Designing a minibinder against ribosome-binding factor A

The binder covers a broad patch of ribosome-binding factor A from a Saprospiraceae bacterium, running from a helix near the N-terminus, across exposed strands and their loops, to the C-terminal helix. Hydrophobic side chains occupy much of this surface, with charged ones at the edges.

Target sequence: MESIRQKQVAELIRRQFSMVLTAEGQYIYGNEGLVTVTDVKMSPDLGLAKIYLSVFNFLNKQEIILLMEGSSSKLKQALYSKIGKQLRIMPDLRYYLDDSLDEAQKMDQLFKKLHDEKQFGEE

Starting binder, 79 residues: QPPELRARFAKDKNGKPVVIVKVNGKRIELSNQEMMAVMSEAFGEARGLEDYDKTKAFLKQLIELLQRAIAEREARQQQ

Structure prediction before any mutation:
């Protein structure tokens, strides 16, 4: 069961890391698709932040996780510059795919079935 | 009468990536950054829910935010 502090730090990180990705993510994985933070869960000692990511419009979603891991020190530094004064320690970051929205009939159908450019009303 | 929300990845006139979104027949063009911000806000409102309930809350909030964005642009209509 998560403590109040775990939930508060998790939400701070969710909001601020989302801003880091919006500003800097394209330099890691390009600007072809979307990478969105869906949730953050903190370890009880606040030393680890588990960051869950929803990834759209990329052929290999696991490669996005690998790119994030390869840039993690830069991402951690960017996050630290935003919230370092609000935390006693800066947690380690771990990245996971969030596939709860990737149920084949939900989000993938919404985006992929609507990729017919002519059906979008080109005016 | 298909899904209430439709979205497509595209590029604007300058080659910048955008998302073209239709909500109930009304169209809005968002930068990838704008779309990520809207989705991030929608996920915040679905926090604490699981599986189907999370997906449902996310989509409901996403549609509401996109409808507000459409209405705001219509209100600022440049004439």
């Amino acid at each position: 069961m998560e403590s109040i502090r775990q939930k508060q730090v998790a939400e701070l990180i969710r909001r601020q890391f989302s801003m880091v990705l919006t500003a800097e993510g394209q330099y890691i994985y390009g600007n072809e698709g979307l990478v969105t933070v869906t949730d953050v869960k903190m370890s009880p000692d606040l030393g680890l932040a588990k960051i869950y990511l929803s990834v759209f419009n990329f052929l290999n979603k696991q490669e996005i996780i690998l790119l994030m891991e390869g840039s993690s020190s830069k991402l951690k530094q960017a996050l630290y510059s935003k919230i370092g004064k609000q935390l006693r320690i800066m947690p380690d970051l771990r990245y996971y795919l969030d596939d709860s929205l990737d149920e084949a009939q939900k989000m993938d159908q919404l985006f992929k079935k609507l990729h017919d450019e002519k059906q979008f009303g080109e005016e | 009468q298909p899904p209430e929300l439709r979205a497509r990845f595209a590029k604007d006139k300058n080659g910048k990536p955008v998302v073209i979104v239709k909500v109930n027949g009304k169209r809005i063009e968002l930068s990838n950054q704008e779309m990520m911000a809207v989705m991030s806000e929608a996920f915040g409102e679905a926090r604490g829910l699981e599986d189907y309930d999370k997906t449902k809350a996310f989509l409901k909030q996403l549609i509401e935010l996109l409808q507000r964005a459409i209405a705001e642009r219509e209100a600022r209509q440049q004439q």

All structures and binding outcomes here come from computation, and none has been measured. Each candidate is compared with the reference, meaning the best design so far. Substitutions are always in the binder, and the residues they contact are the target's.

1. The first candidate combines L5->W in the first strand, where leucine rests on target L110, with F43->H in the first helix, where phenylalanine covers T36, T38, S54 and L101. It is about as good a predicted binder as the starting design, which stays the reference. W5 finds no lasting partner and H43 keeps only T38. Binder K11 gains a salt bridge to E32, which may offset the lost packing.

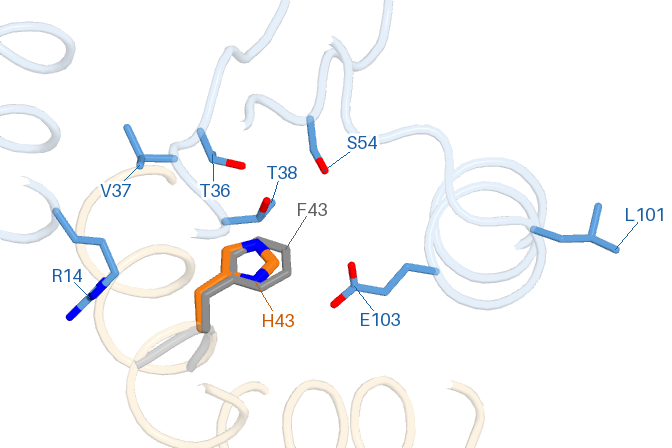
F43->H near target T36, T38, S54 and L101, with the old side chain gray, the new one orange and target residues blue. Only one of the repeated predictions is pictured each time, with dashes for its possible hydrogen bonds; the discussion ignores those that don't recur across predictions.

2. F9->Y changes a first-strand ring lying against L34, N57 and F111, and I20->A shortens a second-strand residue touching F120. The result is a poorer predicted binder. Both new residues keep the same partners, so the contacts do not explain the drop. Burying a hydroxyl could be costly, as could removing a branched side chain that supports the strand.

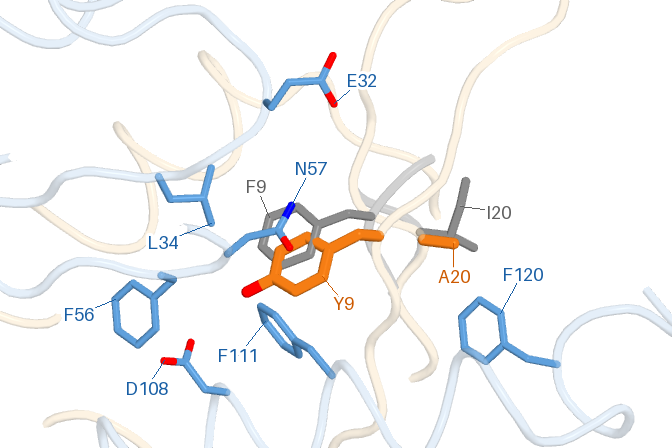
F9->Y and I20->A with target L34, N57, F111 and F120.

3. Q33->N shortens a first-helix residue that touches T22 and hydrogen bonds to its backbone, while T55->S alters a second-helix residue against L101 and K106. This too is a poorer predicted binder. N33 still meets T22 but loses the hydrogen bond, and S55 loses its hold on the target. Each is one carbon smaller than before, and the lost reach probably matters.

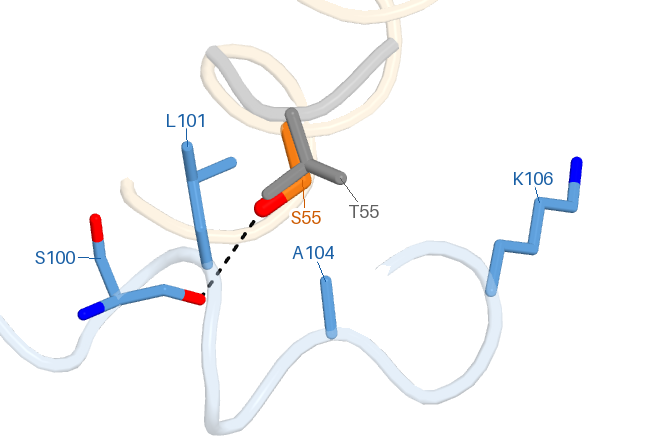
T55->S beside target L101 and K106.

4. A7->L enlarges a first-strand residue facing F111, and F9->R replaces the ring against L34, N57 and F111. The candidate is a much poorer predicted binder. No reliable complex emerges, so there are no new contacts to read. A charge in a largely hydrophobic site is a plausible cause, though L7 may contribute.

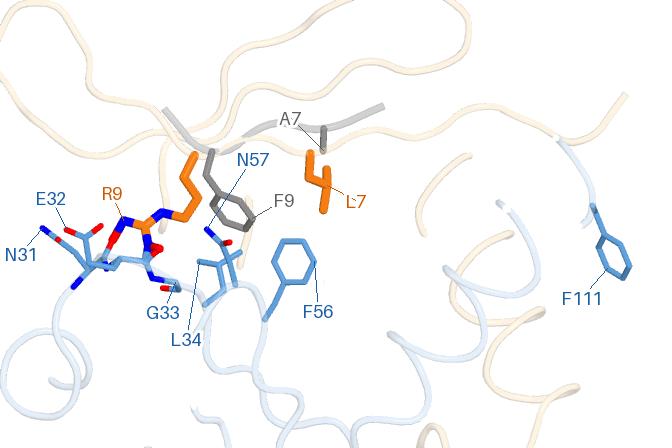
F9->R and A7->L near target L34, N57 and F111.

5. P17->N replaces a second-strand proline resting on N31, and F43->Y adds a hydroxyl to the ring over T36, T38, S54 and L101. This is a better predicted binder and becomes the reference. N17 hydrogen bonds to both the side chain and the backbone of N31, and Y43 stays on T36 and T38. An amide suits this polar loop in a way proline cannot, which may explain the gain despite binder I20 and K22 losing contacts with F120. The two substitutions cannot be credited separately.

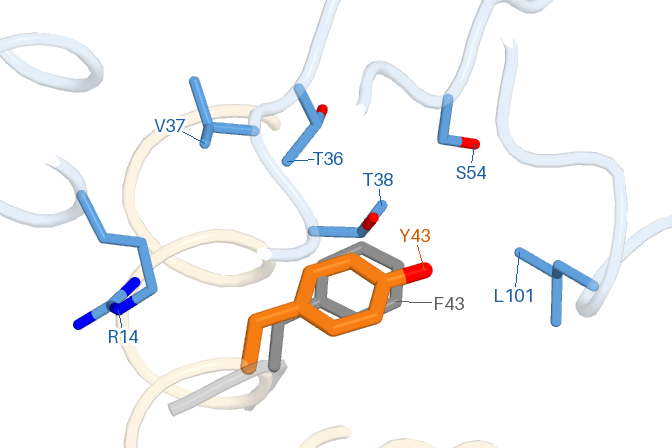
F43->Y near target T36, T38, S54 and L101.

6. Two first-helix positions change: N32->L, where asparagine bonds to the N31 backbone and touches L34, and M36->Q, where methionine lies on L34. Together they give a poorer predicted binder. L32 sits against N31 and L34, Q36 trades its packing for a hydrogen bond to the V35 backbone, and binder N17 loses its bond to the N31 side chain. Leaving L34 less covered may cost more than the new bond returns.

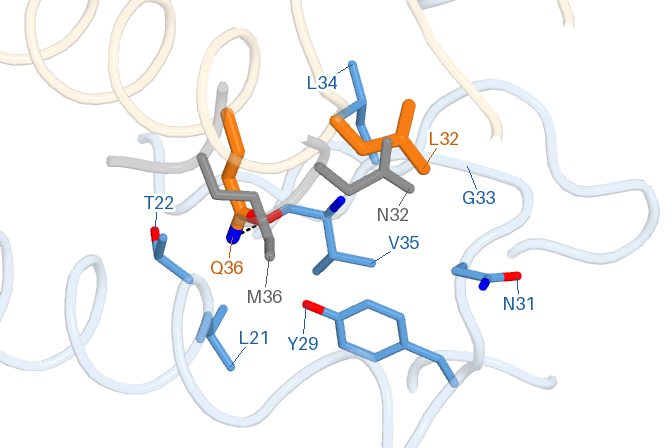
M36->Q and N32->L around target N31, L34 and V35.

7. A37->L enlarges a first-helix residue with no regular target partner, and T55->G removes a side chain that now only grazes S100, L101 and A104. The outcome is a much poorer predicted binder, with no trustworthy placement on the target. Glycine may weaken the second helix, or leucine may crowd its surroundings.

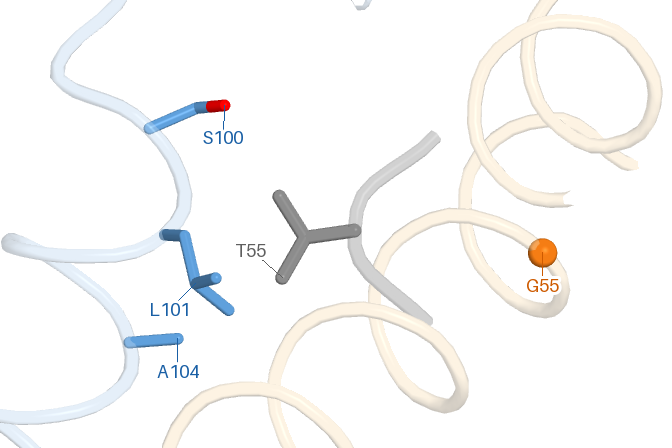
T55->G laid onto the reference pose, near target S100, L101 and A104.

8. F9->N replaces the ring now against L34, F56 and N57, and N17->R replaces the amide bonded to N31. The pair makes a much poorer predicted binder, and the binding mode is unresolved. Asparagine offers little nonpolar surface, and arginine is probably too long to repeat the N31 bonds, so two attachment points may fail together.

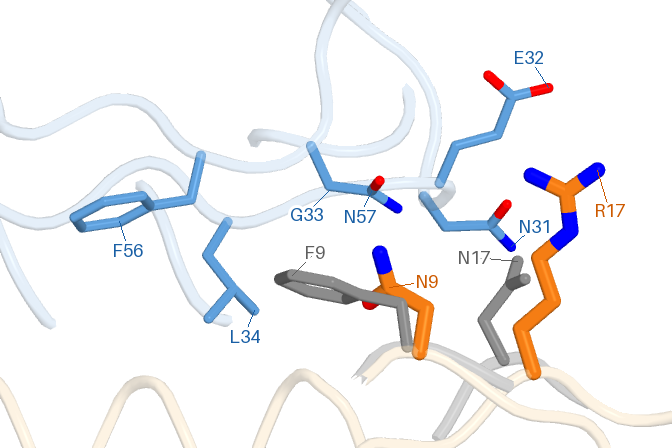
F9->N and N17->R laid onto the reference pose, near target N31, L34, F56 and N57.

9. R6->V and A7->I change first-strand neighbours that make no consistent target contact in the reference. The candidate is a better predicted binder, and both substitutions enter the new reference. Neither new residue engages the target, but the binder resettles: its M36 reaches L21 and T22, and its Y43 hydrogen bonds to T36, while some polar contacts go. Beta-branched residues favor strands, so the benefit may come indirectly from a steadier binder sheet.

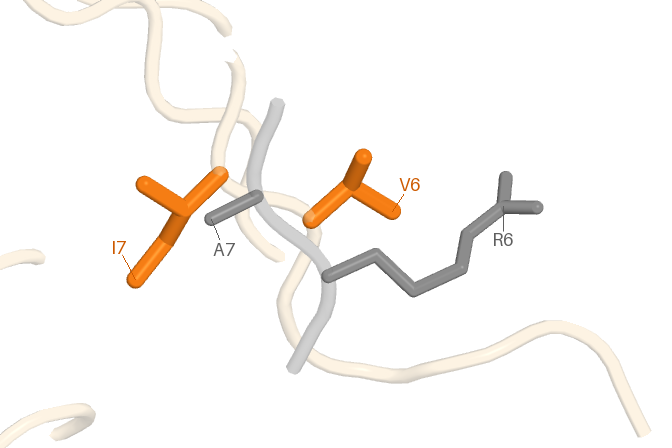
A7->I and R6->V, with no target residue close enough to draw.

10. N32->Y replaces the asparagine at N31 and L34, and S40->D replaces a first-helix serine hydrogen bonded to R14. This one is a much poorer predicted binder. D40 forms a salt bridge with R14, and Y32 lies on G33 and L34 while bonding to the E32 backbone. However, the binder moves, losing its bonds from N17 to the N31 side chain and from Y43 to T36. Attractive local contacts may come at the expense of the overall fit.

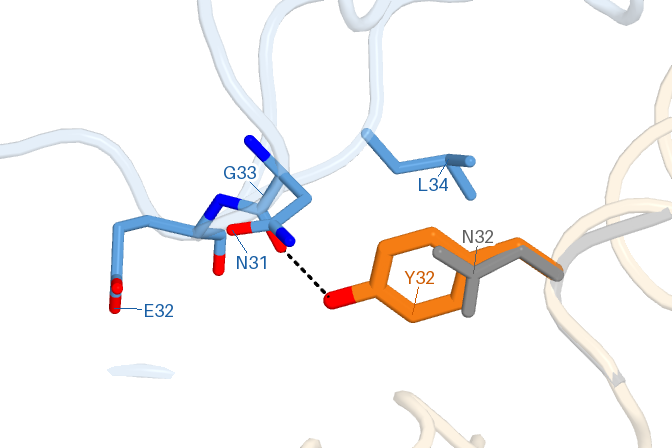
N32->Y near target N31, E32, G33 and L34, with the old binder laid onto the new pose.

11. M36->Q, with methionine now spanning L21, T22 and L34, is paired with L59->I, a second-helix position touching L101. A much poorer predicted binder results. Q36 again bonds to the V35 backbone, I59 only brushes L101, and the binder changes position. The likely costs are an uncovered hydrophobic patch and a side chain less suited to a helix.

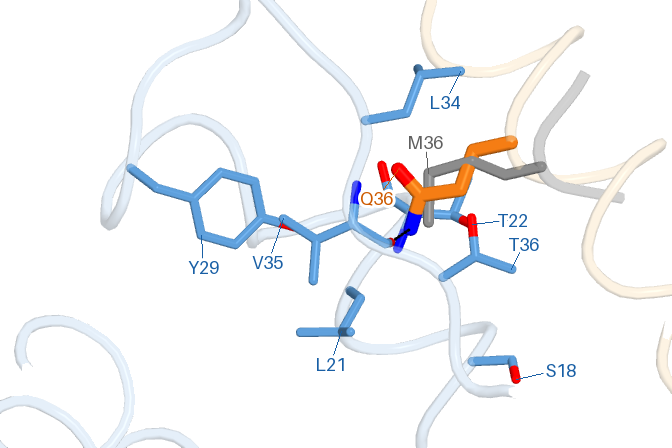
M36->Q among target L21, T22, L34 and V35.

12. K16->R alters a second-strand residue that has no stable target partner, and N32->L replaces the asparagine bonded to the N31 backbone and touching L34. This candidate is a better predicted binder and takes over as the reference. R16 stays off the target, L32 nestles against N31 and L34, and a change in pose brings binder P3 to F111, K112 and H115. Leucine plausibly extends the cover over L34. Its different showing in candidate 6 could reflect the accompanying M36->Q or the earlier background.

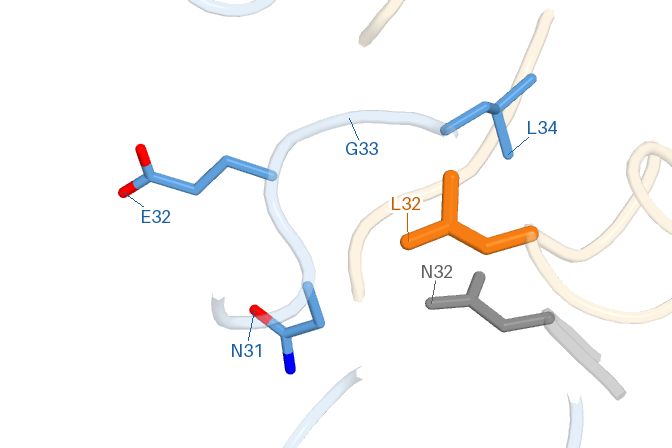
N32->L beside target N31 and L34.

13. V21->A in the second strand and A37->L in the first helix both change residues without a persistent target contact. They yield a much poorer predicted binder. L37 reaches T22 and A21 remains uninvolved, while binder P3 loses its bond to K112 and its contact with H115. Shrinking V21 may loosen the binder's fold, and extra bulk at 37 may disturb how the helix sits.

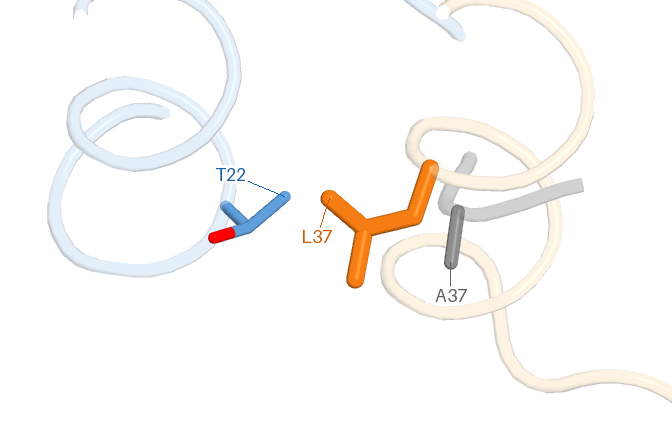
A37->L next to target T22.

14. M36->Q, at the methionine on L21, T22 and L34, comes with A37->L at the noncontacting alanine beside it. Again the candidate is a much poorer predicted binder. Q36 keeps T22 and bonds to the V35 backbone but leaves both leucines, L37 just skims T22, and binder P3 lets go of the C-terminal helix. Lost hydrophobic cover is a likely factor, though both substitutions have appeared only in poorer candidates.

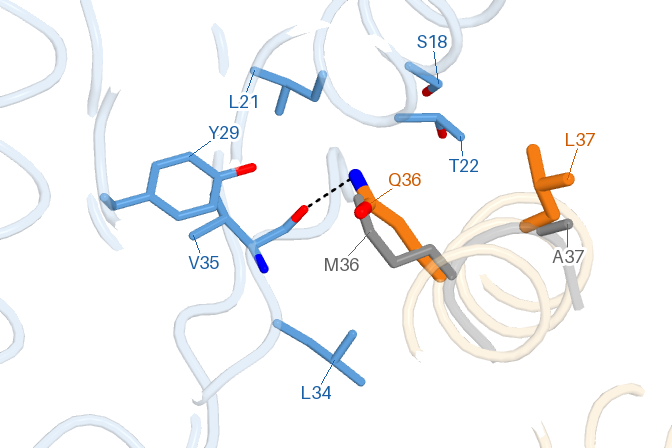
M36->Q and A37->L near target L21, T22, L34 and V35.

15. M36->Q removes the same methionine contacts, and K54->P replaces a second-helix lysine salt bridged to D98. The combination is a much poorer predicted binder. Q36 holds only the V35 backbone, P54 has no partner, and the binder moves, detaching P3. Besides giving up the charge pair, proline may distort the helix.

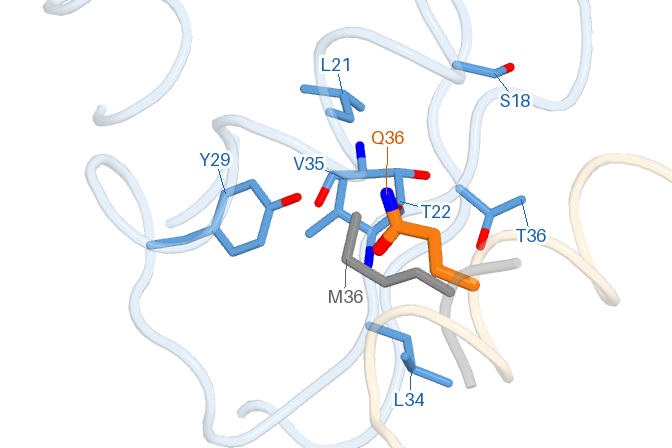
M36->Q with target L21, T22, L34 and V35.

16. L32->I reshapes the residue against N31 and L34, and F58->L trims a second-helix ring against L101 and M107. This is a much poorer predicted binder. I32 no longer reaches L34, L58 touches S100 and L101 but not M107, and binder P3 loses its contacts as the pose changes. Both substitutions are hydrophobic, which suggests that shape and reach matter as well.

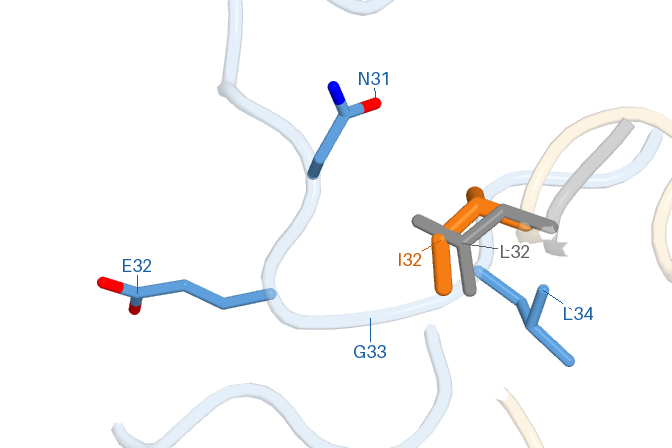
L32->I near target N31 and L34.

17. M36->Q, again at the methionine covering L21, T22 and L34, is joined by G44->A, at a first-helix glycine in slight contact with R14. The candidate is a much poorer predicted binder. A44 remains just as marginal, while Q36 swaps its packing for the V35 backbone bond and the binder repositions. The pattern points to glutamine, although a cost from the added methyl at 44 cannot be excluded.

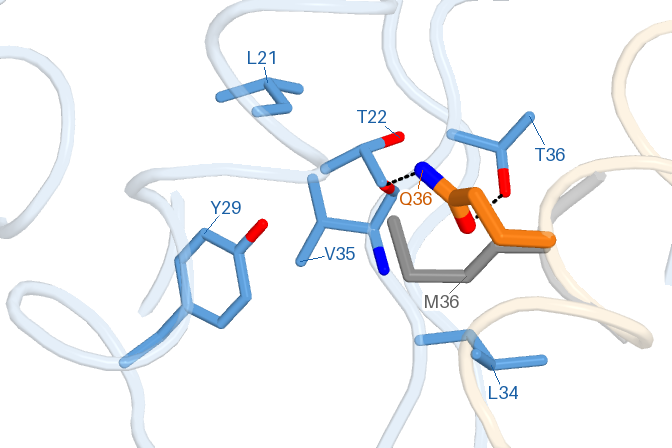
M36->Q around target L21, T22, L34 and V35.

The best design overall is candidate 12, which carries R6->V, A7->I, K16->R, P17->N, N32->L and F43->Y. It is a much better predicted binder than the starting design, and its interface is modelled with confidence.

Final sequence: QPPELVIRFAKDKNGRNVVIVKVNGKRIELSLQEMMAVMSEAYGEARGLEDYDKTKAFLKQLIELLQRAIAEREARQQQ

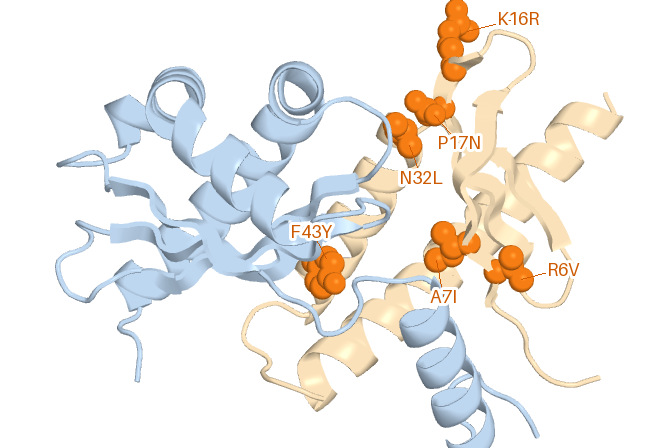
The final complex, with the target pale blue, the binder pale orange and side chains that differ from the start as orange spheres.

The predictions favor hydrophobic cover centred on target L34, supplied by binder F9, L32, M35 and M36, with M36 also reaching L21 and T22, and F9 and I7 meeting F56. They favor an aromatic ring at binder position 43 over T36 and T38, and strand-forming residues at 6 and 7. Toward the target's C-terminus, binder P3, L5, F58, L59 and I63 provide nonpolar contacts across L101, M107, L110, F111 and L114. Polar groups fit around these patches: binder N17 at N31, S40 at R14 and S18, and K54 at D98.

Since every substitution comes in a pair, the cautions are inferences. The predictions argue most consistently against glutamine at binder position 36, leucine at 37 and replacing F9 with anything more polar. They also discourage glycine or proline in the second helix, shorter side chains at 55 and 58, and accepting a new hydrogen bond or salt bridge at the price of the surrounding fit.